# Minibinder design against an Old Yellow Enzyme family oxidoreductase

The target is a bacterial NADH:flavin oxidoreductase of the Old Yellow Enzyme family, or possibly one domain of it.

Target sequence: MQANLGQTTVAPSAVVLDMGSLSKLFPQPKALDEREIAALIQRFARTAALAEQAGFSGVQVHAAHGYLLSQFLSPLTNQRQDRWGGSLENRARLLLEVVKAVREVVSPAFSVAVKLNSADFQRGGFEPADAHQVVLWLNELPVDLVELSGGSYEAPAMQGDARDGRTWPW

Starting binder: RRLYLVESDPDDPTRIVRAYRVDADGRAEPDPDPRWRVDDDGTVYRDDDGDATFLTIFDDDDANLAAIDRFRQ

Folding the sequences together gives this model.
Amino acid sequence: MQANLGQTTVAPSAVVLDMGSLSKLFPQPKALDEREIAALIQRFARTAALAEQAGFSGVQVHAAHGYLLSQFLSPLTNQRQDRWGGSLENRARLLLEVVKAVREVVSPAFSVAVKLNSADFQRGGFEPADAHQVVLWLNELPVDLVELSGGSYEAPAMQGDARDGRTWPW
Amino acid sequence: RRLYLVESDPDDPTRIVRAYRVDADGRAEPDPDPRWRVDDDGTVYRDDDGDATFLTIFDDDDANLAAIDRFRQ
């Protein structure tokens, strides 16, 4: 882990796993700084361009299931106090910037999709209303598809009307 | 300018349980004729073009490049 050629696990925040005495055996991840975030955005764009050149029909940006972008989205793992954390807008900023950068380097015919958690299903985490708002922001960008992973336990705008079963799950 | 929104089954990520089309105002309507597929990597795409192939990408360049190299075979 720490002995391998300088590689460091990265995250939005240096959150220590609560493993008791074992926590010292697992390296605390390094919180990404602004320069590393900018480089990460360009790495996604370059990967998308290479996928297009190889003949793929599109890419899906993975922002779910504990992957790095989902860590930025979740207030459980993103405890930053800069423009990349706090409000939902700030927590979603990295995802939106990645999508923009990908779109700029691939042709209009190449599909751009996003995989997004519908919720964290933990108290204080990413919520269905947050996912709804992120979808609305993605809808303002040239994105072709959003996949919500984890199902939709709660779709109503408020409480008590989830079983409406109509056109909008939100 | 049309966004597609799909929901996968949390217990079976290859299964799409609901699909929608989202208009520019953010209103979603059920997609009455969904042609959505999920590949072995869990990537969802619309199969209007036959053998469309999407790559799921994330923050591991070596894994992404390996998947691209396998595809080129």

All structures and binding effects described here are computed, and none has been measured.

Round 1. The binder mutation L5R scores below the starting design, which remains the baseline. L5, in the binder's first strand, lies against target V135, V146, L148 and W170, while arginine reaches only L148 and W170. Binder Y20 and A28 also lose touch with target P169 and W168. The likely problem is that this nonpolar patch offers nothing to compensate a charged side chain.

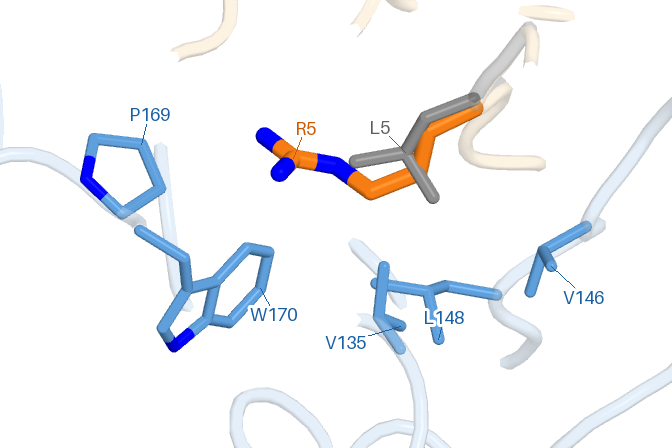
L5R beside target V135, V146, L148, P169 and W170, with the old side chain gray, the new one orange and target residues blue. The close-ups each come from a single predicted structure, whose polar contacts are dashed; only those that persist from model to model count as bonds in the text.

Round 2. Together, L3M and E7I are predicted to be harmless but no help, and neither is kept. Methionine, in the loop before the first strand, meets the same target residues as leucine: N139 and the stretch from V143 to V146. Isoleucine at strand position 7 keeps target L148 and adds W170, while binder V6 loses target E147. Both sites appear to tolerate these nonpolar replacements.

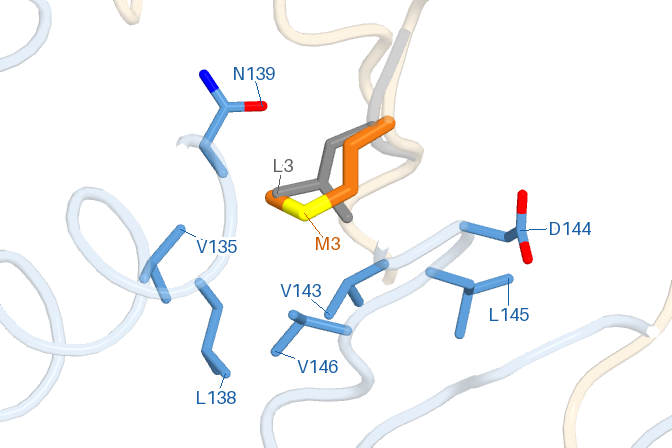
L3M with target V135, L138, N139 and V143 to V146.

Round 3. With V44A and I68L, the design comes out behind in the prediction. Alanine in the fifth strand gains a backbone hydrogen bond to target E147 but gives up valine's contact with target L145. In the binder's helix, leucine touches target L50, A51 and F56, just as isoleucine does. Lost nonpolar cover at position 44 is a plausible cause, though a poorer fit at 68 cannot be excluded.

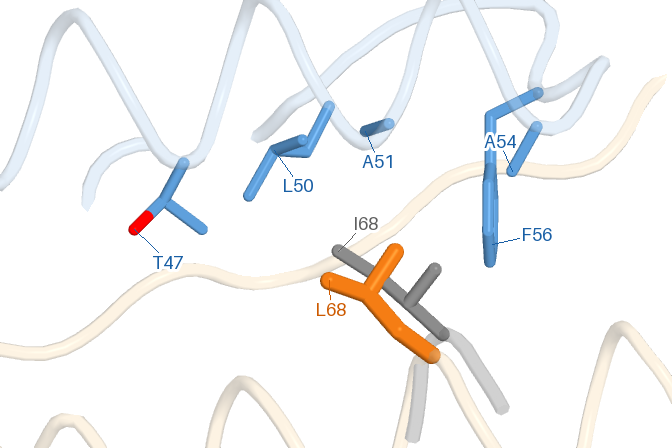
I68L with target T47, L50, A51, A54 and F56.

Round 4. R27Y and F71Y make the design less likely to bind, by the model. Position 27, in the third strand, trades a glancing contact with target W168 for one with R166, which also gains salt bridges to binder D23 and E29. Tyrosine at helix position 71 stays against target A54, G55 and F56 and adds a hydrogen bond to the G55 backbone. These apparent gains do not explain the setback.

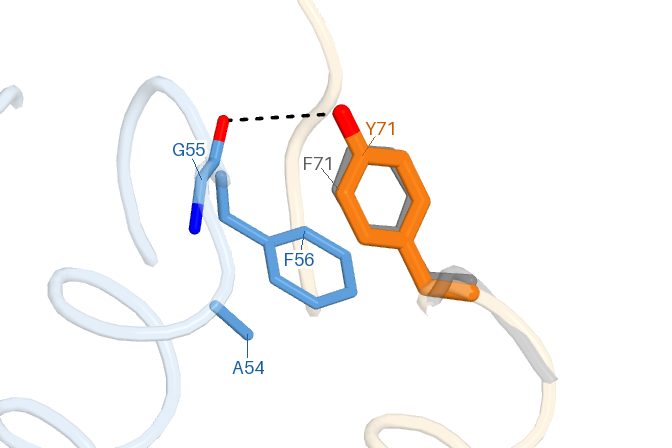
F71Y with target A54, G55 and F56.

Round 5. On its own, L3F is predicted to be harmful. The ring keeps target N139, V143 and V146 and reaches V135, but loses D144 and L145, at the start of the target strand that pairs with the binder's first strand. Since methionine preserves leucine's contacts in round 2, this site probably accommodates a flexible aliphatic chain better than a broad, rigid ring.

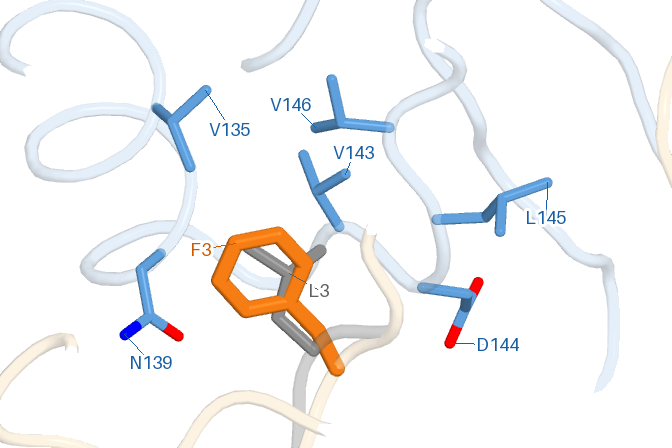
L3F with target V135, N139 and V143 to V146.

Round 6. R27H scores about level with the baseline and is not carried forward. Arginine only grazes target W168, and histidine has no consistent partner. A hydrogen bond from binder S8 to the backbone of target L148 also disappears without evident cost. Position 27 seems to contribute little to the interface.

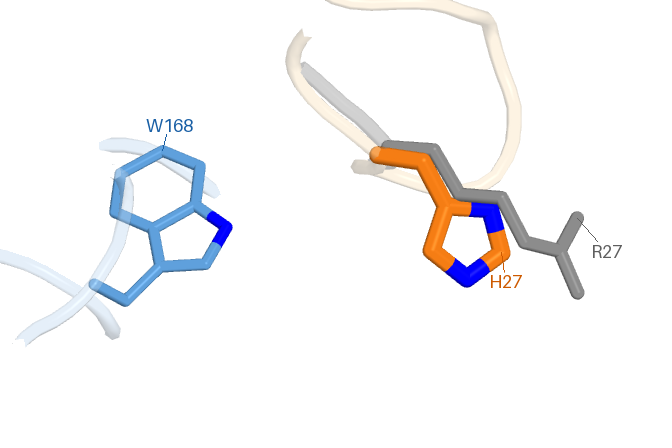
R27H near target W168.

Round 7. The pair A28P and I57L comes out behind the baseline in the prediction. Proline in the third strand touches target W170 in place of W168. Leucine in the sixth strand keeps the backbone hydrogen bonds to target Q60 and H62 and the contacts with F44, T47, V59 and V61, adding A48. Elsewhere, binder Y20 and V44 lose target P169 and L145. Proline may distort its strand, or leucine may suit a strand less well than beta-branched isoleucine; this round cannot separate the two.

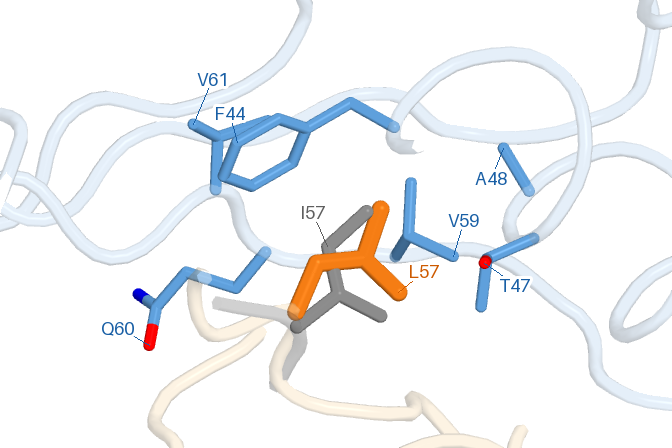
I57L with target F44, T47, A48 and V59 to V61.

Round 8. T53P is predicted to be helpful, and this design becomes the baseline. In the loop entering the sixth strand, proline retains threonine's contact with target F56 and backbone hydrogen bonding to S57, but drops the bond to G58. Neighboring binder A52 now touches target F56 and bonds to S57, while binder A28 shifts from target W168 to W170 and binder Y20 loses target P169. Proline's restricted backbone may hold the loop in a shape that suits this edge of the target.

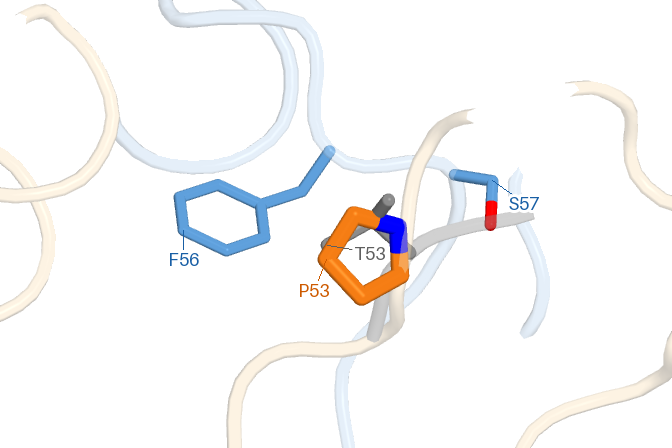
T53P with target F56 and S57.

Round 9. Adding L55F and L65I leaves the prediction essentially unchanged, so the baseline stands. Phenylalanine in the sixth strand keeps leucine's backbone pairing with target G58 and Q60 and its contacts with A51 and F56, and also reaches T47. Helix position 65 only skims the target with either residue. Nearby gains and losses may cancel: binder I57, for example, picks up target A48 and loses V61.

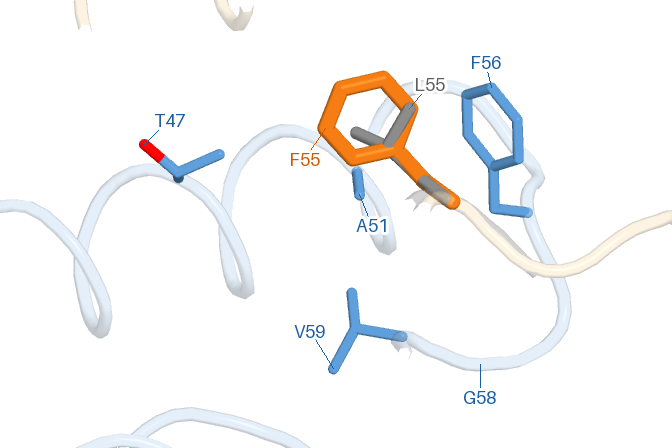
L55F with target T47, A51, F56, G58 and V59.

Round 10. P53V combined with I57L scores below the baseline. Valine reproduces proline's own contacts, yet binder A52 loses its hold on target F56 and S57, which fits the idea that proline works by shaping the loop. Leucine at 57 gains target A48 and loses V61. Both designs containing I57L fall behind, which casts suspicion on it, although each carries another mutation.

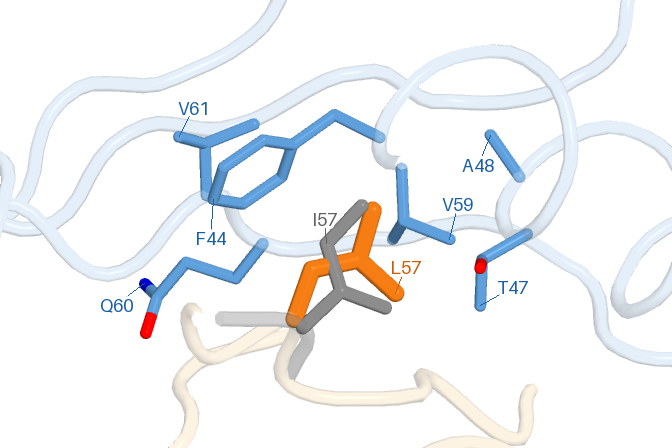
I57L among target F44, T47, A48, V59, Q60 and V61.

Round 11. By the model, R1K and N64L leave the design about as likely to bind, and they are not kept. Binder R1 forms a salt bridge with target D144 but also sits near the positive charge of target R103; lysine settles against neither. Losing an attraction and a repulsion together may be an even trade. Helix position 64 touches target T47 as either asparagine or leucine.

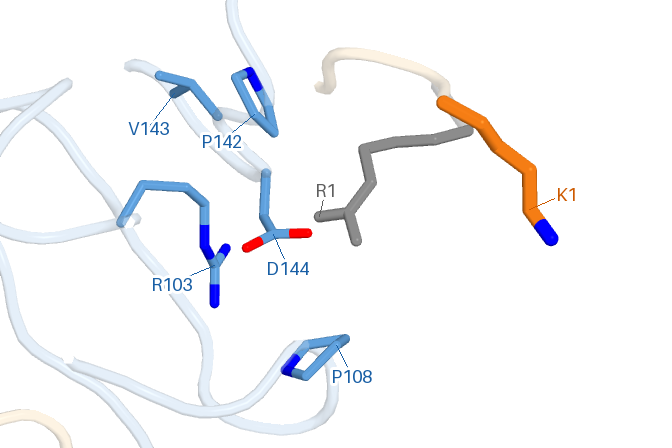
R1K with target R103, P108 and P142 to D144.

Round 12. The single mutation I68K comes out behind in the prediction. Isoleucine rests the binder's helix on target L50, A51 and F56, whereas lysine finds no lasting contact. Farther along the helix, binder F71 loses target G55 and binder R72 loses target A54. A charge probably cannot settle on this nonpolar surface, so the end of the helix loosens.

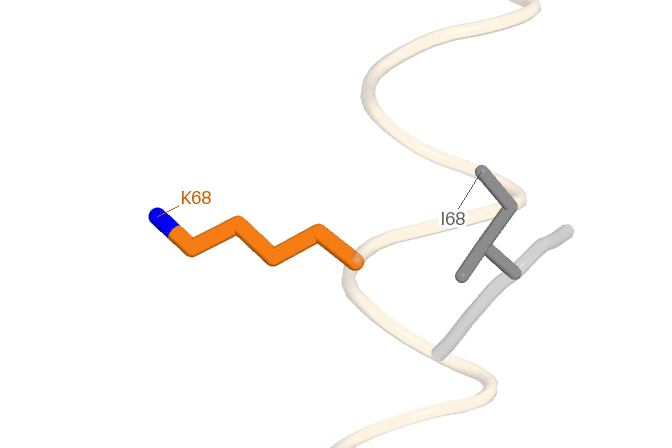
I68K with the old binder overlaid on the new pose and no target residue near enough to draw.

Round 13. I68Q and F71G are together predicted to be harmful. Neither new residue keeps a stable contact, so the helix gives up its packing against target L50, A51, A54, G55 and F56. Glutamine is uncharged but still polar, and glycine removes the aromatic ring while tending to destabilize helices. The result supports a need for nonpolar bulk on this face, without showing each mutation's share.

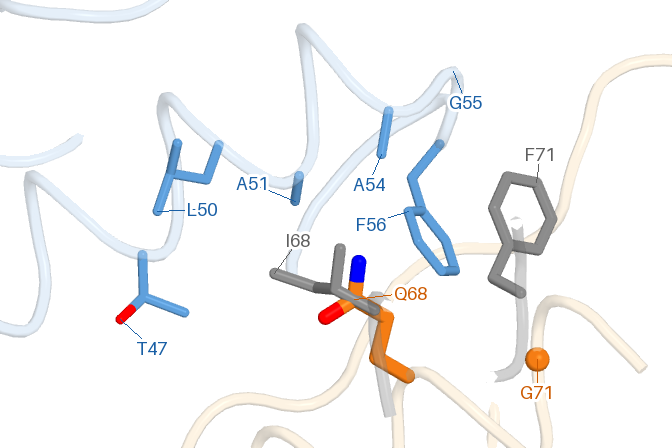
I68Q and F71G with target T47, L50, A51 and A54 to F56.

Round 14. A design with R27H and W36F scores on a par with the baseline, which stays. Histidine merely brushes target W170. Phenylalanine in the fourth strand leans on target L145 as tryptophan does, suggesting that the smaller ring is enough for this contact.

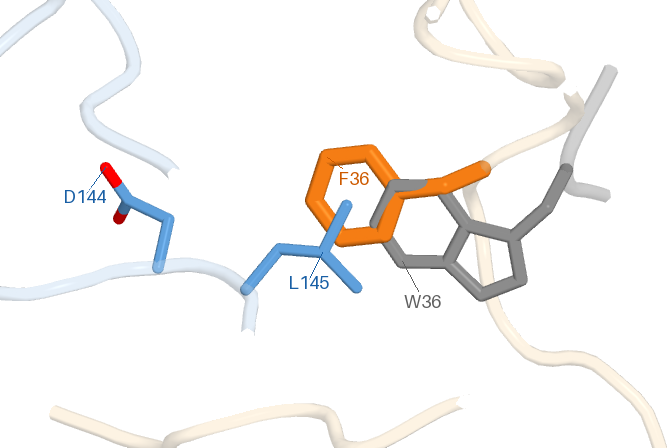
W36F with target D144 and L145.

Round 15. E29D and T56S come out neither ahead nor behind in the prediction and are set aside. Position 29, in the third strand, has no regular target partner in either form. Threonine in the sixth strand hydrogen-bonds to target Q60 and touches H62, while serine keeps only a faint contact with Q60. Those threonine interactions therefore look dispensable.

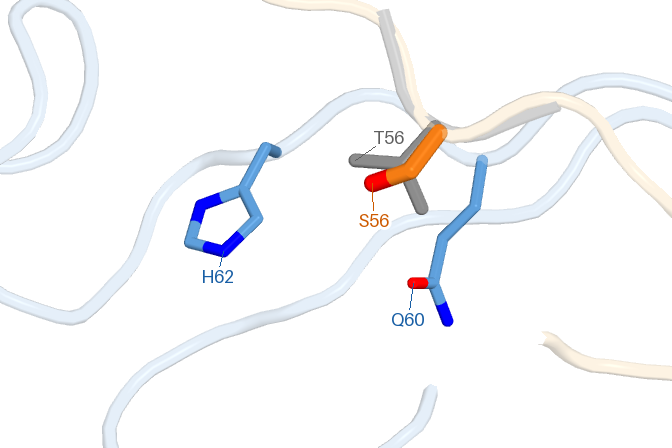
T56S with target Q60 and H62.

Round 16. With R1W and V22E, the design scores far below the baseline. Tryptophan loses the salt bridge to target D144 and finds no replacement. In the second strand, glutamate swaps valine's packing against target N139 for a hydrogen bond, and the backbone of binder D23 loses its own bond to N139. Because round 11 tolerates losing the salt bridge, the likelier causes are the new charge at 22, the bulky ring at 1, or both.

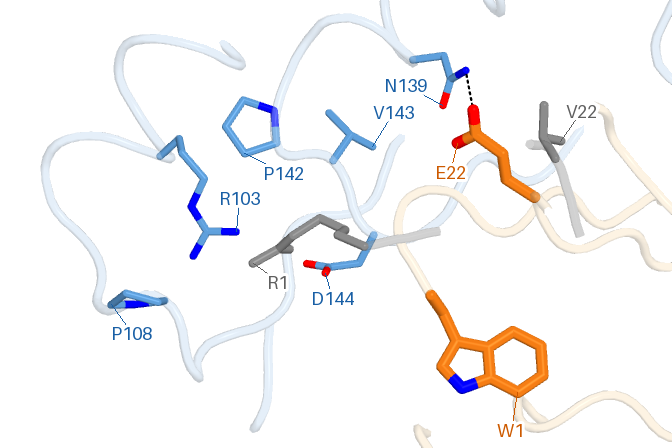
R1W and V22E with target R103, P108, N139 and P142 to D144.

Round 17. V6I and A52R make the design more likely to bind, by the model, and both join the baseline. Isoleucine in the first strand keeps valine's contacts with target L145 and E147 and its backbone pairing with V146 and L148. Arginine at loop position 52 replaces alanine's packing against target F56 with hydrogen bonds to the G55 and F56 backbone, retaining the bond to S57. Binder D49 and F58 gain target S57 and H62, though binder S8 loses its bonds to target L148. The benefit could come from a better anchored loop, fuller packing at position 6, or both.

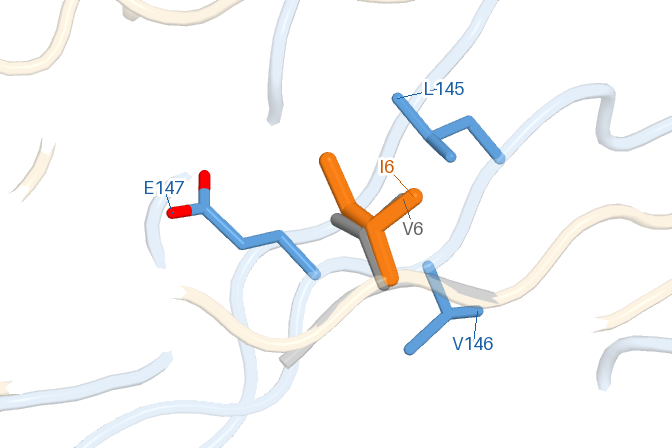
V6I with target L145, V146 and E147.

Round 18. F54H with F58L scores below the baseline and is dropped. Binder F54, in the sixth strand, spans target S57, G58, V59, S111 and A113, whereas histidine only skims F56 to G58. Position 58 leaves its loop contacts with target H62 and Y67; the leucine instead meets F44, T47, A48, V59 and V61 and pairs its backbone with Q60 and H62. That is nearly the role of binder I57 in the baseline, suggesting that the strand slips in register when both phenylalanines are replaced.

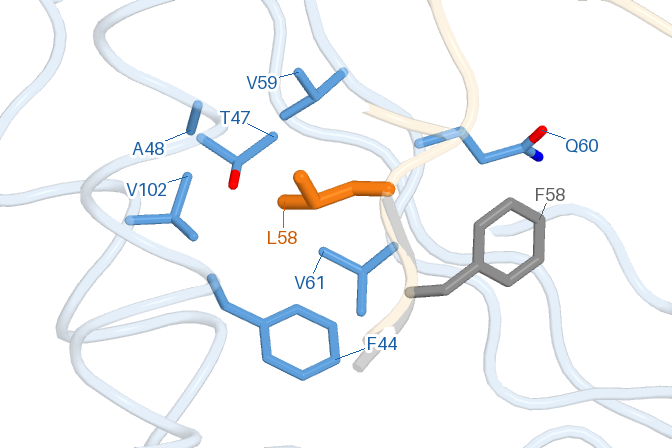
F58L with the old binder overlaid on the new pose, showing target F44, T47, A48, V59 to V61 and V102.

The best design overall comes from round 17. It carries V6I, A52R and T53P, scores above the start, and has a confidently predicted interface.

Final binder: RRLYLIESDPDDPTRIVRAYRVDADGRAEPDPDPRWRVDDDGTVYRDDDGDRPFLTIFDDDDANLAAIDRFRQ

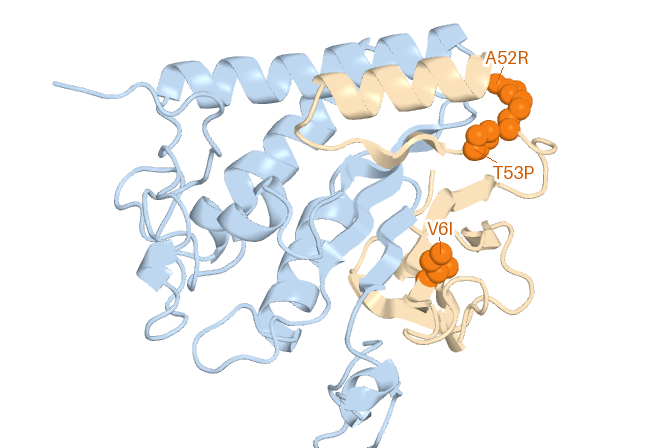
The final complex, with the target pale blue, the binder pale orange and side chains that differ from the start as orange spheres.

The predictions favor a binder that pairs backbone to backbone with two target segments: binder Y4 and I6 along target D144 to L148, and binder P53, L55 and I57 along target S57 to H62. Around the first pairing, they favor aliphatic side chains: leucine or methionine at 3, leucine at 5, and isoleucine or valine at 6. Around the second, they favor proline at 53, the only improvement isolated by a single mutation, and keeping F54, I57 and F58, with leucine or phenylalanine at 55. Arginine at 52, which bonds to the target backbone, is favored in combination with I6.

The binder's helix fares best with large nonpolar residues, I68 and F71, over the target patch around L50, A54 and F56. Binder positions 27, 29, 36, 56, 64 and 65 accept some replacements with no predicted gain.

The predictions argue against a positive charge at binder position 5 or 68 and against phenylalanine at 3. Evidence from paired mutations also discourages stripping the helix of its nonpolar face, replacing F54 and F58 together, using I57L, and above all combining R1W with V22E. Added hydrogen bonds and salt bridges do not reliably improve a design, so the modelled priority is to preserve the strand pairings and the nonpolar packing around them.